Q: A phenylalanine sits on one strand of the target, with leucine and isoleucine side chains nearby. The protein is the outer membrane lipoprotein carrier LolA from Bacteroidaceae, and the binder is a nanobody.

Target: MLKLKKIYLLVLAFCLSTGVFAQKDKQAREVLDKTAAAMKNAGGIRAVFGGTSNGTLLLKGEQFYLNSGGVQSWFDGKTQWSYLESSGEVNISSPTPEELQGINPYSLLSLYKNGYNYKYTGVKKHNGKQGYEVILTPEQEQNVTSITLFVSKTYEPLYIKILQSNKTVNEIIVSSYQTHQPLDDASFRFDKRKYPDAEVIDLRN

Starting nanobody: QVQLVESGGGLVQAGGSLRLSCAASGSAKFHIPIGWYRQAPGKQRELVAAINQSEHGYYADSVKGRFTLSRDNAKNTVYLQMNSLKPEDTAVYYCNVYWPQMYWGQGTQVTVSS

Structure prediction before any mutation:
Amino acid sequence: MLKLKKIYLLVLAFCLSTGVFAQKDKQAREVLDKTAAAMKNAGGIRAVFGGTSNGTLLLKGEQFYLNSGGVQSWFDGKTQWSYLESSGEVNISSPTPEELQGINPYSLLSLYKNGYNYKYTGVKKHNGKQGYEVILTPEQEQNVTSITLFVSKTYEPLYIKILQSNKTVNEIIVSSYQTHQPLDDASFRFDKRKYPDAEVIDLRN
Amino acid sequence: QVQLVESGGGLVQAGGSLRLSCAASGSAKFHIPIGWYRQAPGKQRELVAAINQSEHGYYADSVKGRFTLSRDNAKNTVYLQMNSLKPEDTAVYYCNVYWPQMYWGQGTQVTVSS
């Protein structure tokens, strides 16, 4: 009993002393900060993506519109609408920042400063473009165990890979990334006039 | 965080039945719509059936009359009852919230032999 406890303590101390867990890497932080700044200064963004799912994402500030898999989702910075084309239903919610990560993967660029460790993994190449790769790891155990982000040399986020605790991998591969798009507030809200027969399901508290 | 776990798949002969389960854990409740999706080899993932909070169900034309959704809120579980199965129903089946999501589970394999 006592010798087994000493062995446990030695193994634990060895793992901690080798620096097994990622730190808040200065190079990774610089890439993340520059990417967040580039997105803030980009005005409206239109991204076309593939990978696990295909779709189109519009962004401006914290606002987004997502069209993928027969579902359209709008977020105006506070309220989310999700419209299922096949049933004509729209759901209204007030998502938490954590819930937004499951919908808009770029939301991590508003969240990485708290609750994450990050490592710079070097210069990489994606779809013929050179850029920088960073891996983010939550400090607390969560469904998501790591996020790999690739940004171009101009800090365009063009690849995101998400590893979940059940070993599922989800990838977002950006094929088109356009900045300074003329997006207004109406682009980020559900318009009942366009969907007059939609059944509204209000999930807000 | 919400985790959705699929189960209940298996091998069945054509004309047979299976019941799939989608169980939620954590603090989330089934206040949000749940969709069942499937992906056959070489094809894109498609929405097969969905159920909202009002228990109104959507079904793809290929499964109407054969597949039935139900919800047990006490168990935080949505069921997909699949009857009169056809070889064309062979796929990995996934459950998820039905709005766009990039997080998917392992799924549950359904194989329908002729």

What kind of evidence is there?

A: All structures and binding outcomes here are computed, not measured. Numbering runs sequentially along each chain, without an antibody scheme. Changes are always in the binder, and each variant is compared with the reference, the best design so far. The starting nanobody has no reliable predicted pose.

Q: Does Ser54Gly/Met102Phe reduce how well the binder holds the target?

A: No, the predicted hold becomes firmer, and this variant becomes the reference. A pose emerges with Phe102, in CDR3, against target Phe49, Leu66, Ile103, Pro105 and Ile172, its backbone hydrogen-bonded to target Asn170. An aromatic ring plausibly suits that hydrophobic pocket. Gly54, in CDR2, makes no lasting contact, though its contribution cannot be separated.

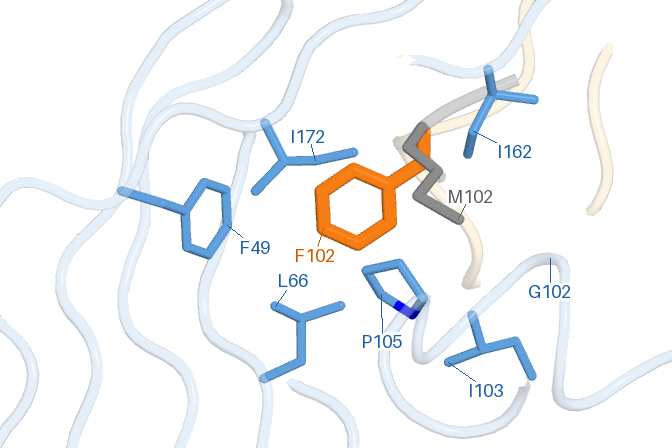
Met102Phe near target Phe49, Leu66 and Pro105, with the old side chain gray, the new one orange and target residues blue. Here and below, any dashes link polar atoms that lie close in one sampled model; the discussion ignores those that don't recur across predictions.

Q: True or false: Pro33Thr/Tyr58Gln would boost affinity.

A: False; predicted affinity goes down. Pro33, in CDR1, rests on target Asn91 and Leu203, and Tyr58, in CDR2, on target Ser87. The variant has no dependable pose, so lost packing is only a possible explanation.

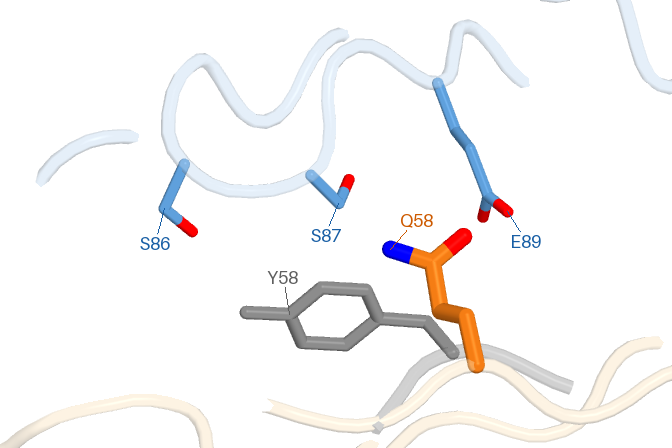
Tyr58Gln, laid onto the earlier pose, beside target Ser86, Ser87 and Glu89.

Q: Describe how Phe102Val/Tyr103His binds compared with the reference.

A: It is predicted to bind more weakly, with no settled pose. In the reference, Phe102 occupies the pocket, while Tyr103 lies against target Gly102, Val144 and Ile162 and hydrogen-bonds to the backbone of target Gln101. Shrinking both CDR3 residues together may leave too little surface to anchor the loop.

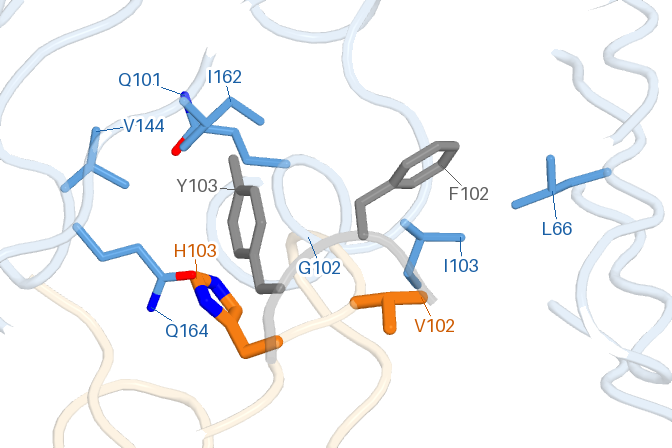
Phe102Val/Tyr103His, laid onto the earlier pose, near target Leu66, Ile103, Val144 and Ile162.

Q: Rate Tyr98Ile/Trp99Ala/Pro100Arg as positive, negative or null for affinity.

A: Strongly positive, by prediction, and it becomes the reference. Within CDR3, Ile98 keeps tyrosine's contact with target Leu84 but leaves Asn91. Tryptophan presses on target Ser82 and Ile103, whereas Ala99 only grazes that area. Position 100 moves from target Ile103 to Gly102, and binder Gln1 gains a hydrogen bond to the backbone of target Glu98. Shedding bulk and a rigid proline may let the loop seat better, but no single change can take the credit.

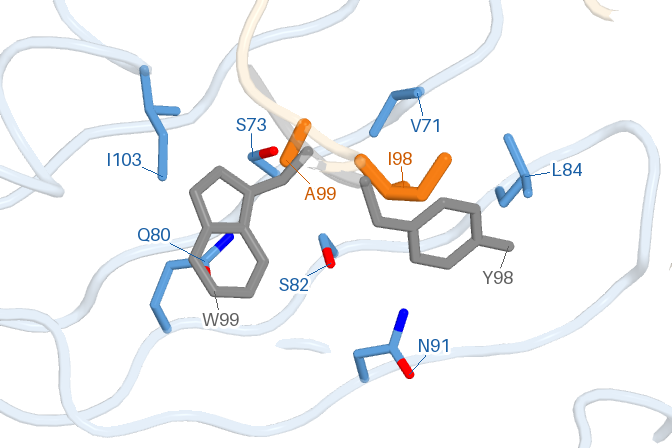
Trp99Ala and Tyr98Ile near target Ser82, Leu84, Asn91 and Ile103.

Q: Does Ile98Thr/Arg100Pro loosen the binder's grip?

A: Yes, the modelled grip is much reduced. Thr98 still meets target Leu84, but Pro100 trades target Gly102 for Leu66, Val71 and Ser73. Binder Phe102 loses its backbone bond to target Asn170, and Gln1 its bond to target Glu98. Proline may reshape the loop unfavorably, and threonine is also a more polar partner for leucine.

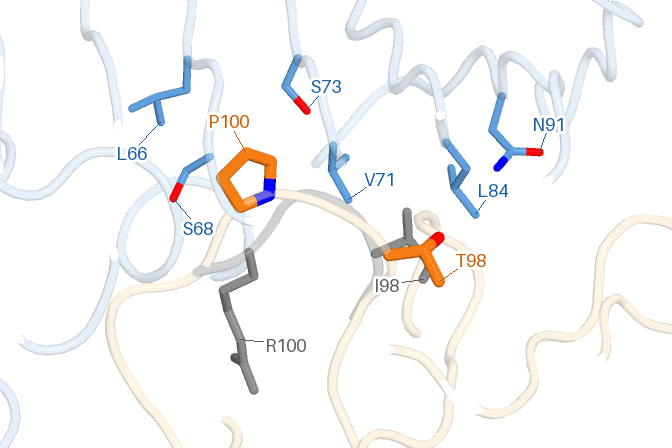
Arg100Pro/Ile98Thr, with the old binder laid onto the new pose, near target Leu66, Val71 and Leu84.

Q: True or false: Pro33Leu/Tyr58Ser would raise affinity.

A: True, computed affinity goes up, and both changes carry forward. Leu33 keeps target Asn91, while binder Ile32 takes over the contact with Leu203. Ser58 gives up tyrosine's packing on target Ser86 and Ser87 and hydrogen-bonds to Glu89. Binder His56 also bonds to that glutamate and meets target Ile201. Hydrogen-bond donors suit a carboxylate, which may explain the gain.

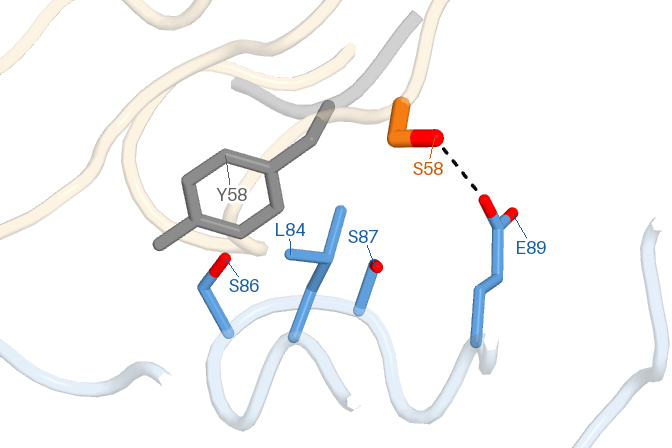
Tyr58Ser beside target Ser86, Ser87 and Glu89.

Q: How does His31Lys/Gln101Leu compare with the reference?

A: It is expected to bind about equally, so the reference stays. His31 touches target Glu99, but Lys31 finds no steady partner despite its positive charge. Binder Gln101 hydrogen-bonds with target Ser53, Ser68 and Gly102, whereas leucine packs against Phe49, Leu66, Pro105 and Ile172. Binder Phe102 meanwhile leaves target Phe49 and Ile103, so gains and losses may cancel.

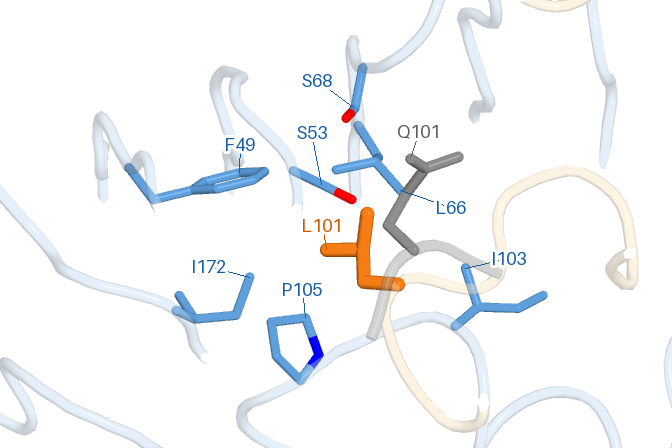
Gln101Leu near target Phe49, Ser53, Leu66 and Ser68.

Q: Is Ile32Leu/Ser58Trp/Tyr59Ile positive, negative or null?

A: Null, most likely, in the predictions. Position 32 shifts from target Leu203 to Glu99. Trp58 replaces the hydrogen bond to target Glu89 with packing on Ser86 and Ser87, and position 59 loses its faint touch on those serines. The serine's hydrogen bond therefore seems replaceable.

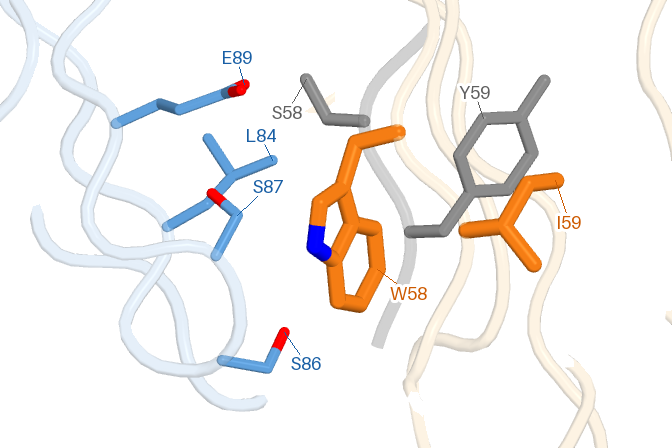
Ser58Trp/Tyr59Ile near target Ser86, Ser87 and Glu89.

Q: Does Asn52Ala/Arg100Leu weaken the hold?

A: Yes, the predicted hold drops sharply. Yet Ala52, in CDR2, still touches target Leu203, and Leu100 still touches target Gly102. Only binder Gln1's bond to target Glu98 disappears, so the contacts explain little. Losing a positive charge near target Glu98 and Glu99 might matter, as might losing asparagine's polar group.

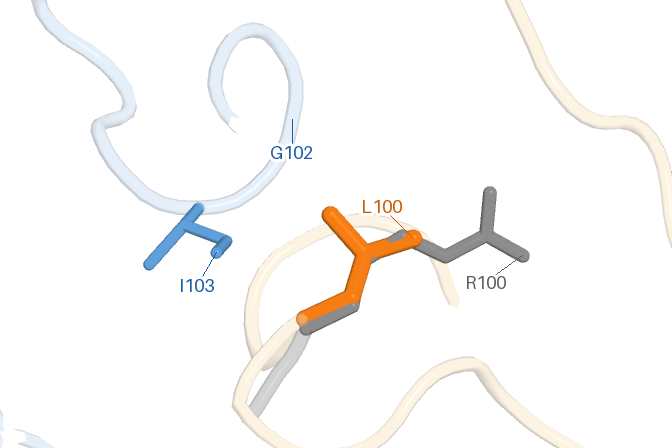
Arg100Leu beside target Gly102 and Ile103.

Q: True or false: Ala99Ile/Gln101Tyr would improve affinity.

A: False; modelled affinity falls. Ile99 adds target Leu66, Val71 and Ser73 to alanine's contact with Ile103. Tyr101 gives up glutamine's bonds to target Ser68 and Gly102, packs on Phe49 and Ile172, and bonds to the backbone around Thr52. Binder Ile98 loses target Leu84, however, and Phe102 shifts away from target Phe49. The larger side chains may crowd their neighbors out of place.

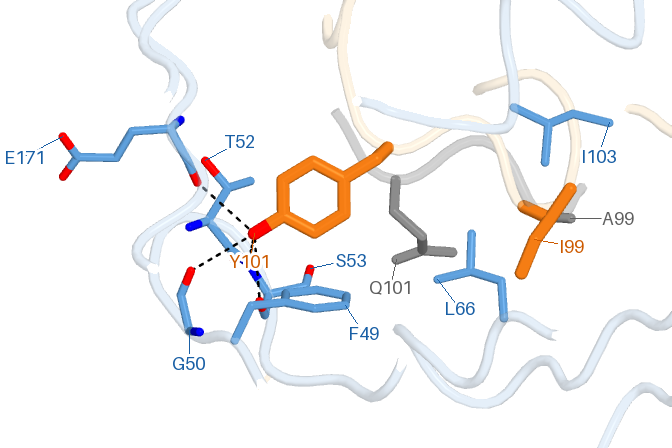
Gln101Tyr/Ala99Ile near target Phe49, Thr52, Leu66 and Ile103.

Q: Describe the binding of Ile32Val/Arg100Tyr against the reference.

A: It is predicted to bind much as the reference does. Val32 leaves target Leu203 for Pro95 and Glu99. Tyr100 keeps target Gly102, adds Glu99 and Ile103, and hydrogen-bonds to the backbone of Glu98 and Glu99. Positive charge is thus apparently not essential at position 100, where a long hydrogen-bond donor may suffice.

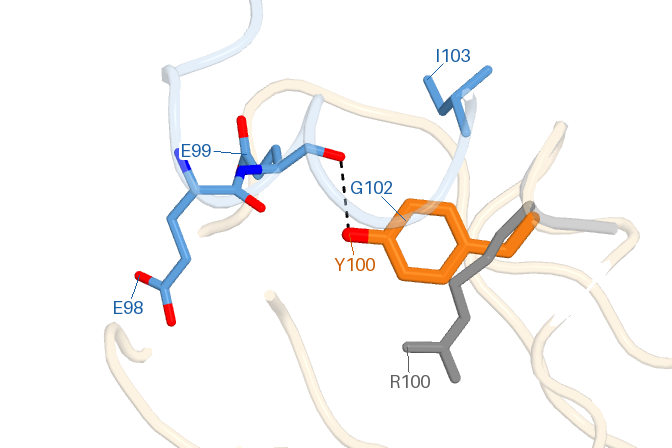
Arg100Tyr near target Glu98, Glu99, Gly102 and Ile103.

Q: Rate Gln101Leu/Phe102His for affinity.

A: Probably null, as computed. Leu101 again exchanges bonds to target Ser53 and Ser68 for packing on Phe49, Leu66 and Pro105. His102 keeps target Pro105, loses Phe49, Ile103 and Ile172, and gains Ile162 and a backbone bond with Gly102. Leucine may be filling the space that phenylalanine vacates.

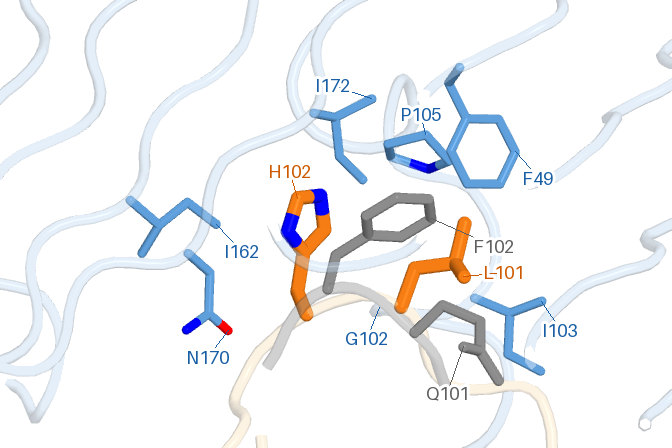
Phe102His/Gln101Leu near target Phe49, Gly102, Pro105 and Ile162.

Q: Does Phe30Ser/Gln101Ile reduce the hold on the target?

A: No, the predicted hold becomes firmer, making this the reference. Phe30, in CDR1, has no stable contact, and Ser30 merely brushes target Glu99. Ile101 loses target Ser68 but packs on Phe49, Leu66 and Pro105 while keeping glutamine's backbone bonds to Ser53 and Gly102. Binder Phe102 leaves target Phe49 and gains its own backbone bond with target Gly102. Adding hydrophobic packing while preserving those bonds may be what distinguishes isoleucine from leucine, though Ser30 could contribute.

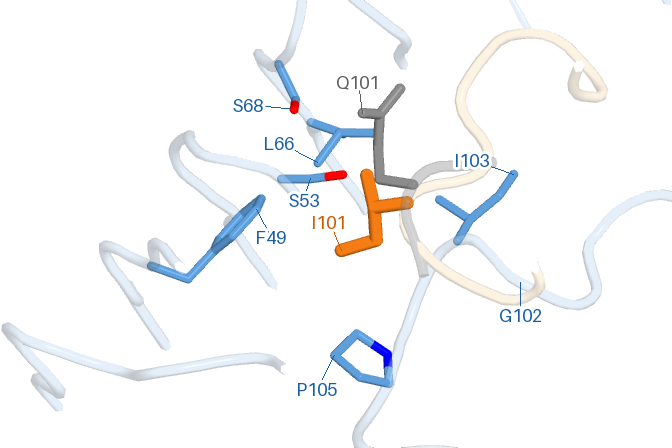
Gln101Ile near target Phe49, Ser53, Leu66, Gly102 and Pro105.

Q: True or false: Ile32Tyr/Gln53Pro would increase affinity.

A: False; expected affinity stays about level. Tyr32 keeps target Glu99 but loses Ser93 and Leu203. Pro53, in CDR2, still rests on target Leu203 but cannot donate glutamine's hydrogen bond to its backbone. New bonds from binder Gln1 to target Glu98 may compensate.

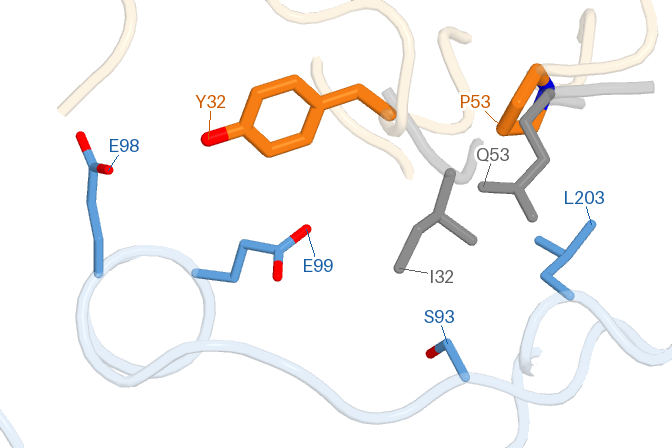
Ile32Tyr/Gln53Pro near target Ser93, Glu99 and Leu203.

Q: How does Leu33Arg/Arg100Glu bind relative to the reference?

A: More weakly, in the prediction. Arg33 keeps target Asn91 and adds Leu203, but binder Asn52 loses that leucine and His56 loses its bond to target Glu89. Glu100 still touches target Gly102, without arginine's hydrogen bond to the backbone of target Gln101. Glutamate may be repelled by the nearby acidic residues, or Arg33 may disturb CDR2.

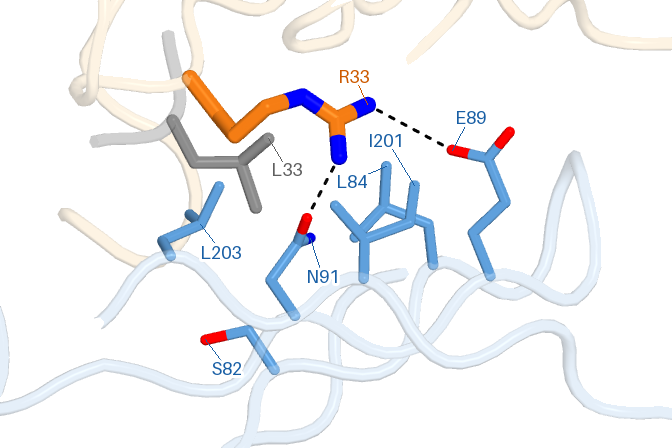
Leu33Arg near target Glu89, Asn91 and Leu203.

Q: Is Ile32Gln/Tyr103Gln positive, negative or null for affinity?

A: The predictions suggest null. Gln32 retains only target Glu99. Gln103 loses tyrosine's packing on target Gln101, Gly102, Val144 and Ile162 but keeps the backbone bond to Asn170. At this stage, that backbone may matter more than the ring.

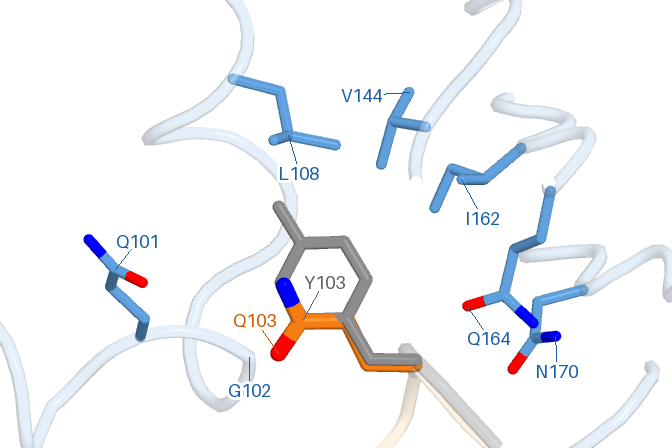
Tyr103Gln near target Val144, Ile162 and Asn170.

Q: Does Phe102Ile/Tyr103Phe lessen the hold?

A: No, the computed hold is essentially unaffected. Ile102 keeps target Pro105, Leu108 and Ile162 and adds Ile172, though the backbone bond with Gly102 goes. Phe103 loses target Gln101 and Ile162 but retains Val144 and the bond to Asn170. Similarly hydrophobic side chains appear able to do the same job.

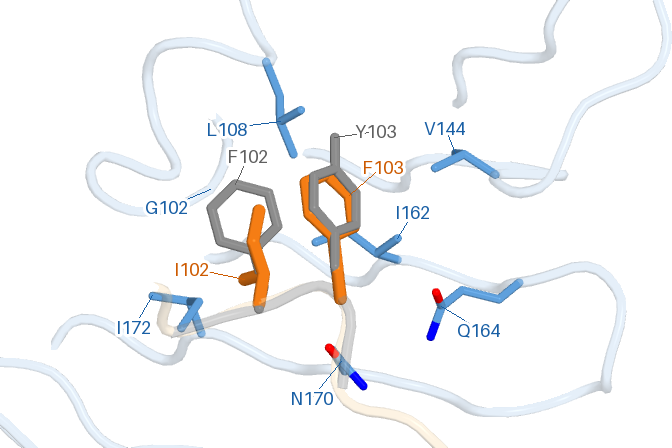
Phe102Ile/Tyr103Phe near target Leu108, Val144, Ile162 and Ile172.

Q: Which design is best overall?

A: The reference reached with Phe30Ser/Gln101Ile, which also carries Pro33Leu, Ser54Gly, Tyr58Ser, Tyr98Ile, Trp99Ala, Pro100Arg and Met102Phe. It is predicted to bind far better than the start, with a confidently modelled interface.

Final nanobody: QVQLVESGGGLVQAGGSLRLSCAASGSAKSHILIGWYRQAPGKQRELVAAINQGEHGSYADSVKGRFTLSRDNAKNTVYLQMNSLKPEDTAVYYCNVIARIFYWGQGTQVTVSS

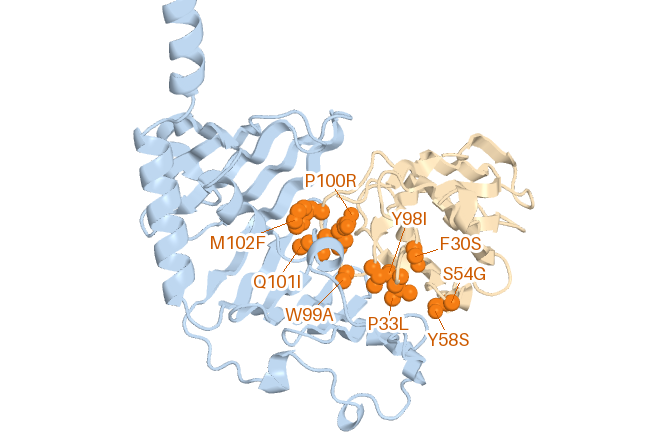
The final complex, with the target pale blue, the binder pale orange and side chains that differ from the start as orange spheres.

Q: What does this target want from a binder?

A: The predictions favor a CDR3 that combines hydrophobic packing with backbone hydrogen bonds. Binder Ile101 covers target Phe49, Leu66 and Pro105, and phenylalanine or isoleucine at 102 meets target Leu108 and Ile162. The binder's backbone from 101 to 104 bonds to target Ser53, Gly102, Gln164 and Asn170. The favored loop also has isoleucine at 98 against target Leu84, a small residue at 99, and a long donor at 100, arginine or tyrosine.

Beyond CDR3, the best design sets Leu33 and Asn52 against target Asn91 and offers His56 and Ser58 to target Glu89. Binder positions 32 and 103 look comparatively tolerant.

The predictions disfavor variants with proline, leucine or glutamate at 100, added bulk at both 99 and 101, or smaller residues at both 102 and 103. Every variant combines changes, so these preferences for individual positions remain inferences.